# Substitutions in a minibinder against a DUF5063 domain-containing protein

The target is a DUF5063 domain-containing protein from Prevotellamassilia.

Target sequence: MQNDERYLYSQPVLDLITVSAEYCKYLEQSQGKELKDFLRVMCGLLPMIYLKTTLLDDVPETAGWNEKKVTEEDYNYVRSSVAAILGEHDDFLEVFVEDFKYSEQPVLCTVSENLADIYQQLRELVEAFREGYDESMEVALYETVDEFRLQWGAEVAQCTACFT

Starting binder sequence: SEELKKHLEWLKPFFRQQIKYYQELVAKIESKGEASEDDKELLSIFKFIVSDMISDVKRLKRLIEEADN

Predicted structure:
């Protein structure tokens, strides 16, 4: 029932890709940044990411999967860079996720872990769009929006609340 | 839809306040005269934030108007 042949290149999708690329680029280059500047950048980018993803409520479900590009080394580099910037402010956050059906307690993750989780999700999206194969882009976009509802959307909200 | 409209109406003034804040940060950096490499990087990303949030506010206004109809 897909009637929009240009959904992948629609402005709302491209806006999400653009802000996601900025988020990933900043985190990849974040080692040694000053805390104040880091928080100012995060406080601007995270609410925009949250809004743009929330408003993508009509993404077609797509079967399939993409080979993951973000390695454990990539993830840990970002996580450790952020942890070093935050220092003693890298506290645990309580995150309630829908996938924890059998747990009455929230998941406890550090701020740096939450930001690295978001990085991992958005980097996979950005890489799929850089490669430019329609099927891969459709899979990545659906996974991003679906996982937003289940997990990383809550992480964005918690990190934004912590910083303000 | 009433819940959606209420949420969007809350977000709009929030984003307008953020735009003003980042515009002030841009102005502060530009008033320094000489920009370090760190200042140039911050200026670039703060200008991106301003531009993109202005677009978000326009989108929020449209969505709120659509929810009224």
């Amino acid at each position: 029932m897909q009637n929009d042949e240009r959904y992948l290149y629609s402005q709302p999708v491209l806006d999400l890709i653009t802000v996601s690329a900025e988020y990933c680029k900043y985190l990849e280059q974040s080692q040694g940044k000053e805390l104040k500047d880091f928080l100012r950048v995060m406080c601007g980018l995270l609410p925009m990411i949250y809004l743009k993803t929330t408003l993508l409520d009509d993404v077609p479900e797509t079967a399939g999967w993409n080979e993951k590009k973000v390695t454990e080394e990539d993830y840990n580099y970002v996580r450790s860079s952020v942890a070093a910037i935050l220092g003693e402010h890298d506290d645990f956050l309580e995150v309630f996720v829908e996938d924890f059906k059998y747990s009455e307690q929230p998941v406890l993750c550090t701020v740096s872990e939450n930001l690295a989780d978001i990085y991992q999700q958005l980097r996979e999206l950005v890489e799929a769009f850089r490669e430019g194969y329609d099927e891969s882009m459709e899979v990545a976009l659906y996974e991003t929006v679906d996982e937003f509802r289940l997990q990383w959307g809550a992480e964005v909200a918690q990190c934004t609340a912590c910083f303000t | 839809s009433e819940e959606l409209k209420k949420h969007l109406e809350w977000l709009k003034p929030f984003f307008r306040q953020q735009i003003k804040y980042y515009q002030e940060l841009v102005a502060k950096i530009e008033s320094k005269g000489e920009a370090s490499e760190d200042d140039k990087e911050l200026l670039s990303i703060f200008k991106f934030i301003v531009s993109d949030m202005i677009s978000d506010v326009k989108r929020l206004k449209r969505l709120i108007e659509e929810a009224d109809n």

All structures and outcomes below are computed predictions, and none has been confirmed by experiment.

## 1. Candidate F14I

Calculations indicate that F14I, in binder helix 1, disfavors complex formation. F14 rests against target P47, whereas isoleucine finds no steady partner. The shorter side chain probably cannot reach the proline ring. The starting binder remains the working design.

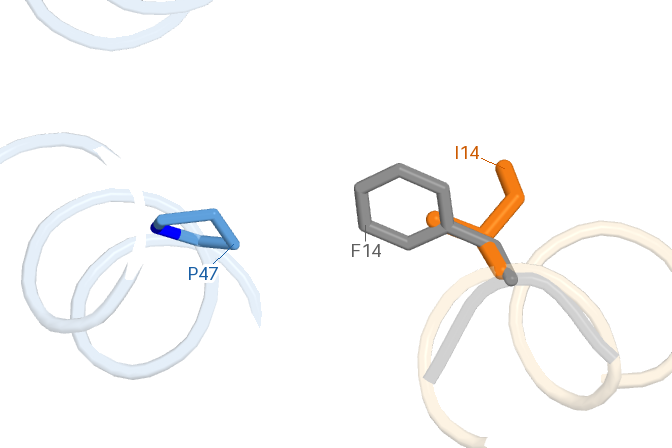
F14I near target P47, with the old side chain gray, the new one orange and target residues blue. Here and below, any dashes link polar atoms that lie close in one sampled model; the discussion ignores those that don't recur across predictions.

## 2. Candidate L11W, Y22V, F48V, I49Y

The variant carrying L11W and Y22V in helix 1 and F48V and I49Y in helix 2 is predicted to bind far worse. Originally, L11 grazes target L51, Y22 engages target R40 and G44, F48 covers target T18, V19, E22 and L45, and I49 meets target G44, L45 and M48. The variant cannot be placed reliably, so its contacts and the responsible substitution are unknown. It is discarded.

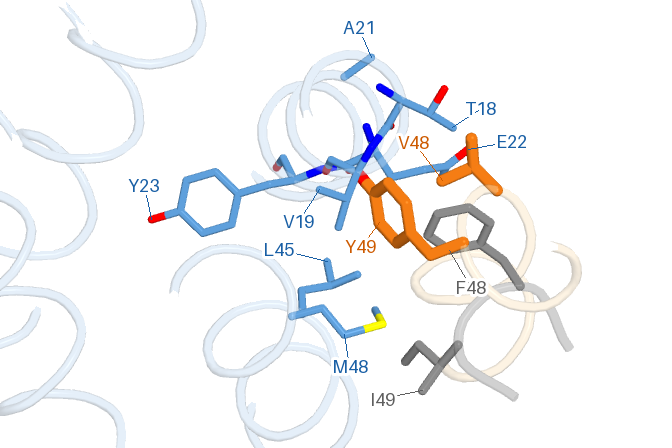
I49Y and F48V, overlaid on the earlier design's pose, near target V19, E22, L45 and M48.

## 3. Candidate R59F

R59F, in helix 2, registers no predicted change from the working design. Arginine lies against target P12 and L55. Phenylalanine keeps only L55, which binder L63 no longer touches. The positive charge appears dispensable, but the ring offers no advantage and is not adopted.

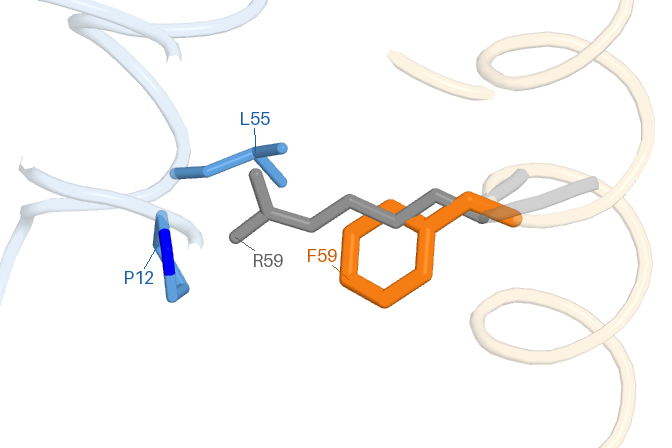
R59F near target P12 and L55.

## 4. Candidate I45R

The modelled interaction is essentially unaffected by I45R in helix 2. Arginine preserves isoleucine's packing on target Y26 and V41, adding a salt bridge to target E22 and a hydrogen bond to target Q29. Binder I49 loses target L45. The polar gains may only offset that loss and the cost of shedding water, and I45 stays.

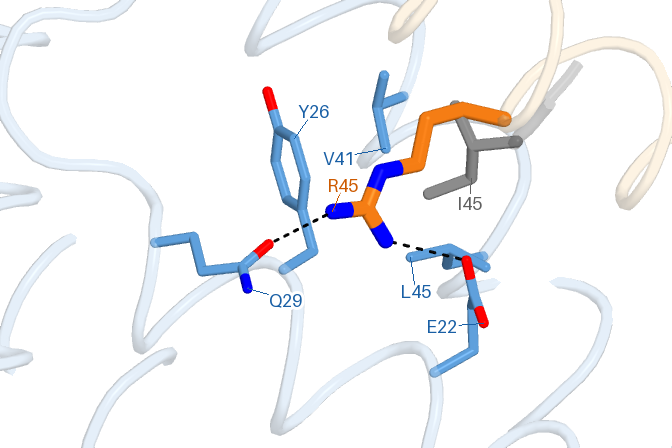
I45R among target E22, Y26, Q29 and V41.

## 5. Candidate Y22F

Swapping in Y22F is expected to leave an equally good binder. Removing the hydroxyl ends the hydrogen bonds to the backbone of target R40 and G44, but the ring still lies on both. Binder F15 gains target M48, and binder Q18 bonds to the target C43 backbone. These contacts may compensate, or the ring may matter more than its hydroxyl. Y22 is retained.

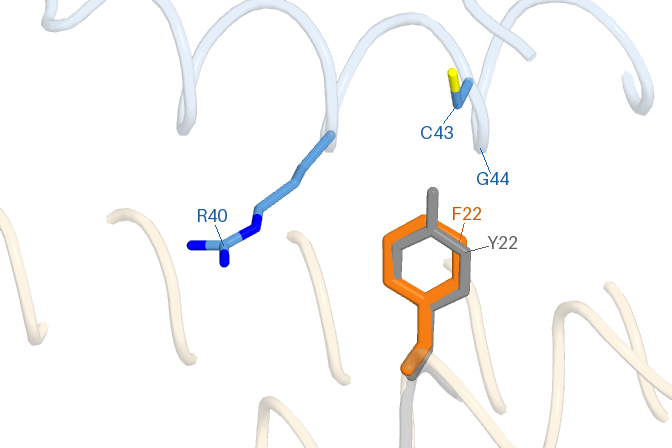
Y22F beside target R40, C43 and G44.

## 6. Candidate I45K

In the modelled complex, I45K binds far less favorably than the working design. Like arginine, lysine pairs with target E22, and binder I49 again loses target L45. Unlike arginine, it gives up the packing on target Y26 and V41. Covering that nonpolar patch therefore seems more important than the salt bridge, and I45 remains.

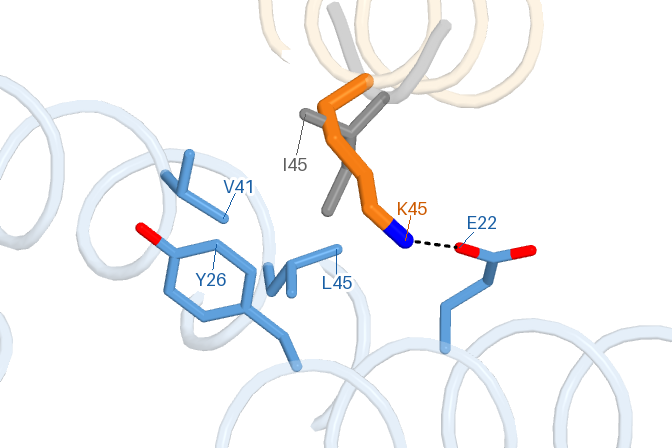
I45K near target E22, Y26 and V41.

## 7. Candidate D52Q

Calculations indicate that D52Q, in helix 2, favors complex formation. Aspartate touches target M48 and forms a salt bridge with target K52. Glutamine keeps M48, hydrogen-bonds to K52 and also reaches target V19, while binder F15 gains target M48. A longer, neutral side chain plausibly suits this partly nonpolar site. The candidate becomes the working design.

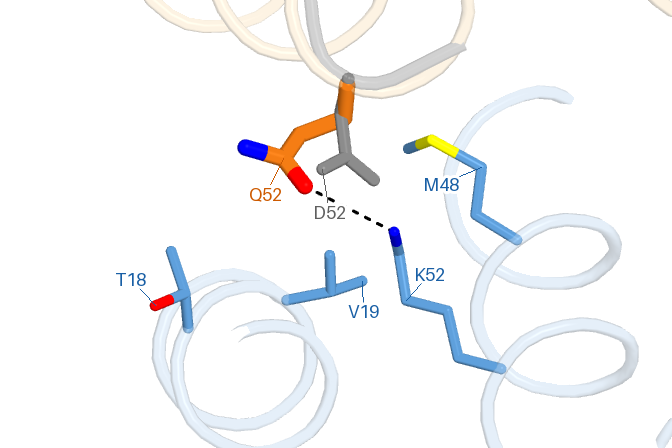
D52Q among target V19, M48 and K52.

## 8. Candidate F15M, Y22F, L25Y, E41Y

With F15M, Y22F and L25Y in helix 1 and E41Y in helix 2, predicted binding is far worse. M15 keeps target L51 but loses phenylalanine's contacts with target P47 and M48. Y41 forfeits the salt bridge to target K33, and F22 lacks tyrosine's backbone hydrogen bonds. Y25 retains leucine's contact with target R40 and adds a hydrogen bond. Y22F alone was tolerated earlier, which suggests the other changes are involved. None is kept.

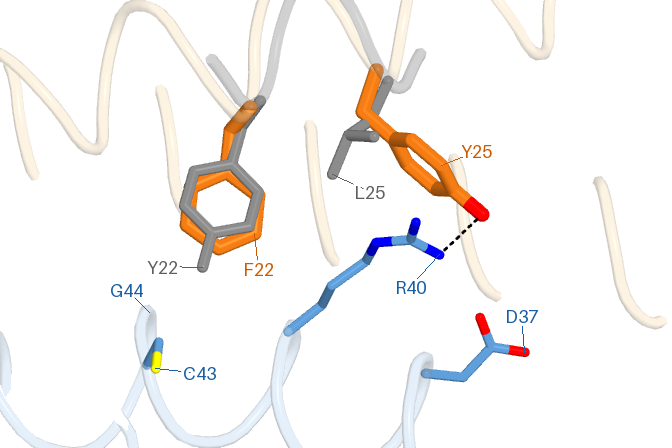
Y22F and L25Y near target D37, R40 and G44.

## 9. Candidate L11A, R16Q, Q18L, D38N

L11A, R16Q and Q18L in helix 1, together with D38N in helix 2, register a predicted improvement. Position 11 still grazes target L51, and position 16 still has no steady partner. Positions 18 and 38 previously had none either, but L18 now brushes target C43 and N38 hydrogen-bonds to target D37. Binder R59 also bonds to the target L55 backbone.

Removing a negative charge beside target D37 is chemically sensible, although no substitution can be credited individually. All four join D52Q in the working design.

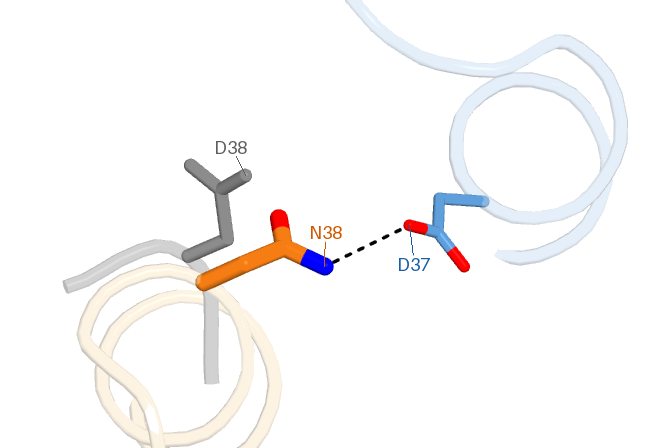
D38N beside target D37.

## 10. Candidate L42M, F48Y, D56T, R59F

The modelled interaction suffers greatly with L42M, F48Y, D56T and R59F, all in helix 2. M42 preserves leucine's contact with target D37. Y48 bonds to the backbone of target T18 and V19 but no longer packs against target V19 or L45. T56 loses target L51 and trades the salt bridge to target K52 for a hydrogen bond, while F59 keeps only its packing on target L55. Binder Q52 also loses target V19 and its bond to K52. The losses may be cumulative, and the set is dropped.

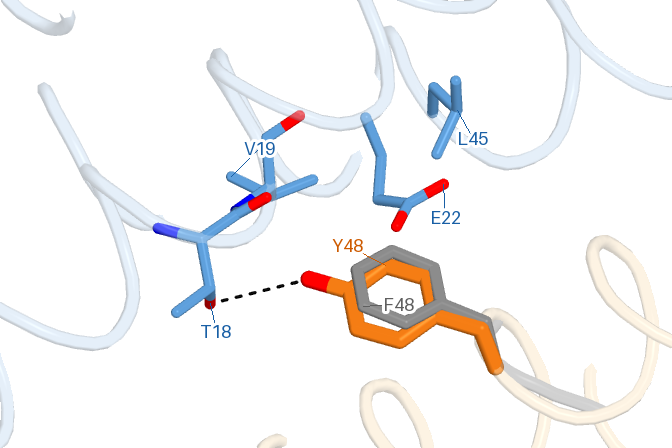
F48Y among target T18, V19, E22 and L45.

## 11. Candidate A67E

Introducing A67E is expected to leave binding about the same. Neither residue, near the end of helix 2, makes steady contact with the target, so the added charge apparently has no partner. A67 stays.

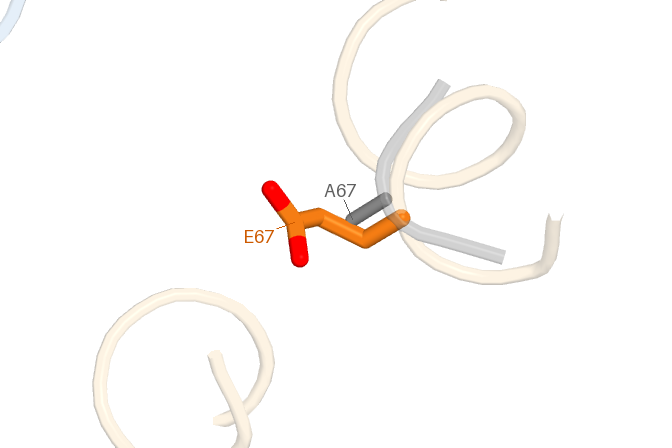
A67E, with no target residue close enough to be drawn.

## 12. Candidate L8N, Y22W, F48K, Q52M

In the modelled complex, the variant with L8N, Y22W, F48K and Q52M binds far less favorably. N8, in helix 1, loses a marginal contact with target L55. W22 extends to target C43 but lacks tyrosine's backbone hydrogen bonds. K48 pairs with target E22 while abandoning target T18, V19 and L45. M52 touches target T18, M48 and K52, without glutamine's hydrogen bond or V19 contact.

Binder F15 and I49 both lose target M48, and binder Y21 loses its hydrogen bond to target R40. The disruption is too widespread to assign to one substitution, and none is adopted.

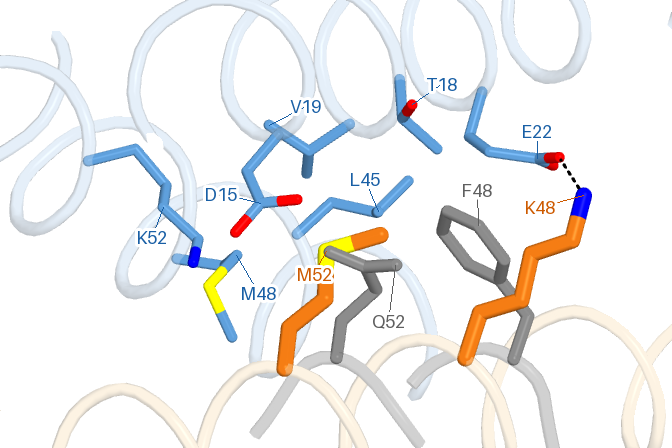
Q52M and F48K near target T18, V19, E22, M48 and K52.

## 13. Candidate F15Y

Calculations indicate that F15Y disfavors complex formation. Phenylalanine packs against target P47, M48 and L51. Tyrosine bonds to the backbone of P47 and M48 but loses the M48 packing. Binder I49 loses target L45, and binder R59 exchanges its backbone bond for a salt bridge to target D15. The hydroxyl may unsettle a snug nonpolar fit, and F15 is retained.

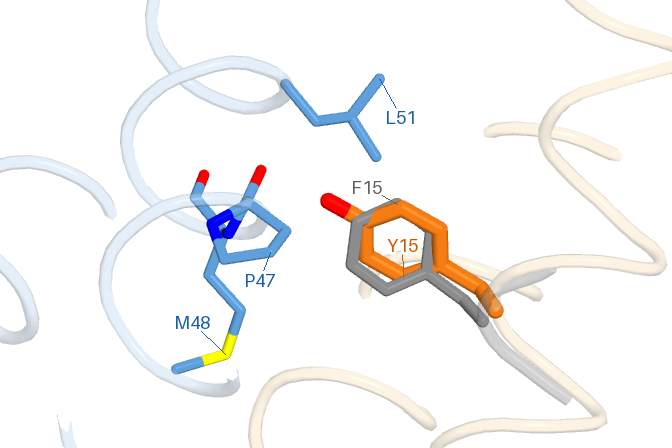
F15Y against target P47, M48 and L51.

## 14. Candidate L8F, F15Y, L18I, F46Q

The variant combining L8F, F15Y, L18I and F46Q is predicted to bind far worse. F8 has no steady partner, Y15 keeps only target L51, and I18 shifts from target C43 to G44. In helix 2, Q46 barely reaches target R40, on which phenylalanine rested. Binder H7 and W10 gain contacts, while binder Y21 and Y22 lose their hydrogen bonds, suggesting that helix 1 has shifted. The working design stands.

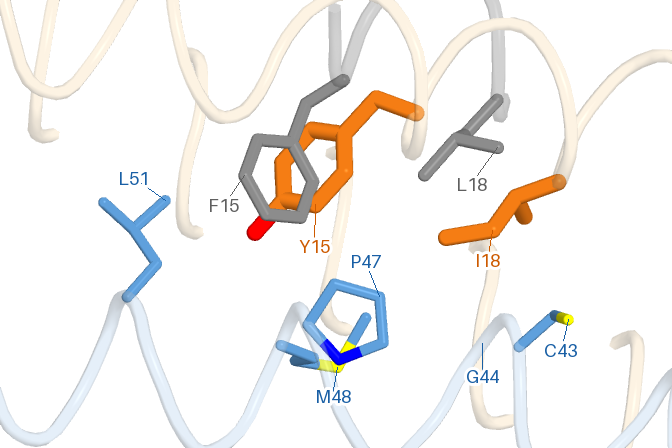
F15Y and L18I near target C43, G44, P47 and L51.

## 15. Candidate L18I

L18I alone registers a large predicted regression. Leucine only brushes target C43, whereas isoleucine presses on target P47. Despite some new packing elsewhere, binder F15 loses target M48, Y21 its bond to target R40, and F48 target L45. Isoleucine branches next to the backbone, unlike leucine or the original glutamine, and may disturb how the helix sits. L18 stays.

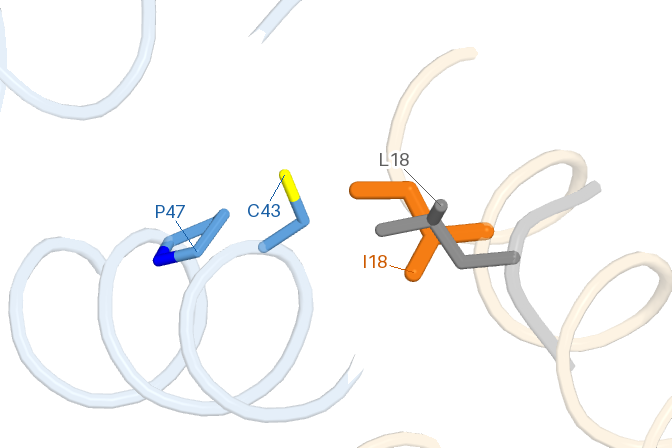
L18I near target C43 and P47.

## 16. Candidate R59T

The modelled interaction is largely unaffected by R59T. Threonine only grazes target L55, giving up arginine's packing on target P12 and L55 and its backbone hydrogen bond. As with R59F, these peripheral contacts appear to contribute little. R59 is retained.

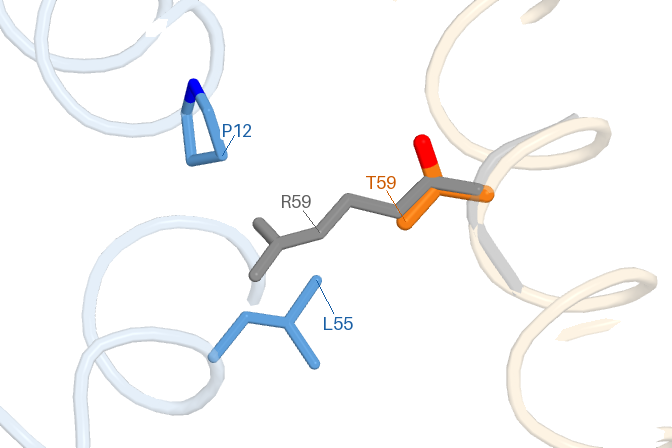
R59T near target P12 and L55.

## 17. Candidate D68N

Swapping in D68N is expected to give a comparable binder. Neither residue, at the end of helix 2, steadily touches the target, which probably explains why removing the charge matters so little. D68 stays.

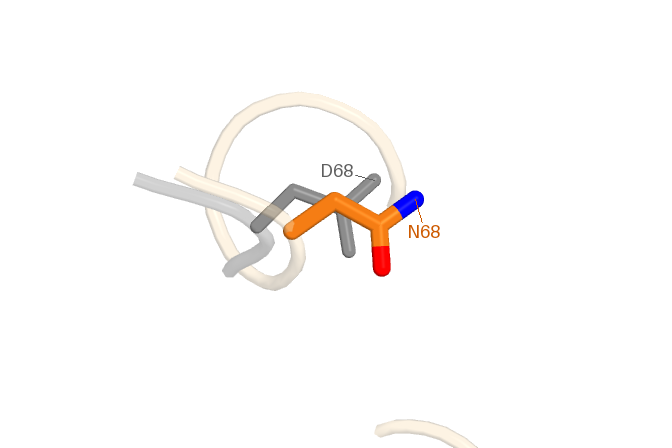
D68N, with no target residue close enough to be drawn.

## 18. Candidate F48D

In the modelled complex, F48D binds about as favorably as the working design. Aspartate loses the ring's packing on target T18, V19, E22 and L45 and places a like charge near E22. Binder F14 and L18 gain target P47, while binder Q52 trades target V19 and K52 for a hydrogen bond to E22. The contacts do not readily explain this tolerance, which cautions against blaming position 48 for earlier setbacks. F48 is kept.

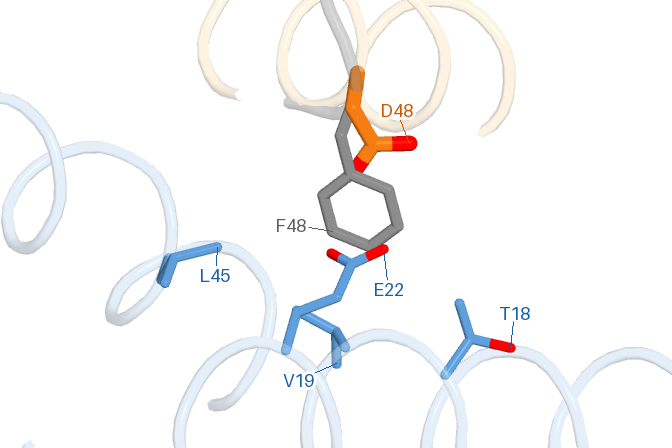
F48D near target T18, V19, E22 and L45.

## 19. Candidate F15I, E41Q, I45L, R59F

Calculations indicate that F15I, E41Q, I45L and R59F together strongly disfavor complex formation. I15 keeps only target L51, and Q41 replaces the salt bridge to target K33 with a hydrogen bond. L45 preserves target Y26 and V41 and adds E22. F59 keeps arginine's packing without its hydrogen bond. Binder L60 and L63 lose target L51 and L55, respectively. Reduced packing at position 15 is a plausible but untested cause, and the set is discarded.

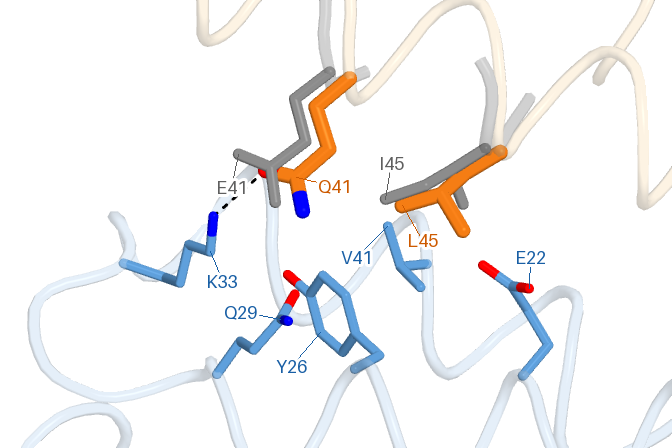
I45L and E41Q near target E22, Y26, K33 and V41.

## Final design and target preferences

The best design is candidate 9, carrying L11A, R16Q, Q18L, D38N and D52Q. It is predicted to bind far better than the starting binder, with a confidently modelled interface.

Final binder sequence: SEELKKHLEWAKPFFQQLIKYYQELVAKIESKGEASENDKELLSIFKFIVSQMISDVKRLKRLIEEADN

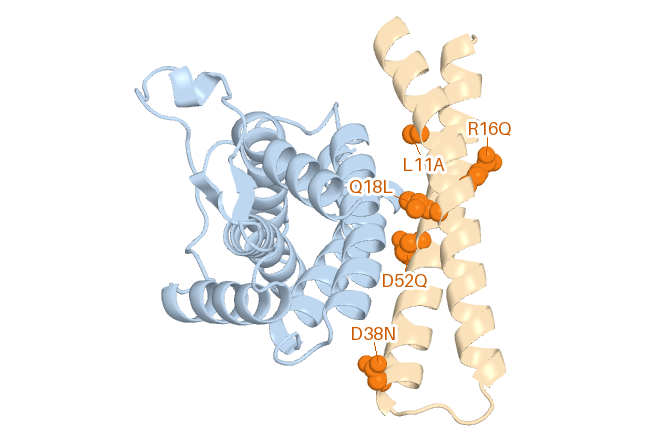
The final complex, with the target pale blue, the binder pale orange and side chains that differ from the start as orange spheres.

The predictions favor nonpolar coverage of the target's helical surface. Binder F15 lies over target P47, M48 and L51, and every candidate replacing it fares worse. Position 45 needs a side chain that covers target Y26 and V41, as isoleucine and arginine do. Binder I49 and M53 cover target G44 and M48, though neither is tested alone. Target R40 is surrounded by binder Y21, Y22, L25 and F46, with phenylalanine also tolerated at 22.

Among polar positions, the predictions favor glutamine over aspartate at 52, between target V19, M48 and K52. Binder N38 facing target D37, and the salt bridges from binder E41 and D56 to target K33 and K52, are supported only by combined substitutions. Positions 59, 67 and 68 tolerate the single changes tried, as does 48 despite its broad contacts.

The predictions argue against isoleucine at 14 or 18, tyrosine at 15 and lysine at 45. More generally, they give little reason to trade established packing for a new hydrogen bond or salt bridge.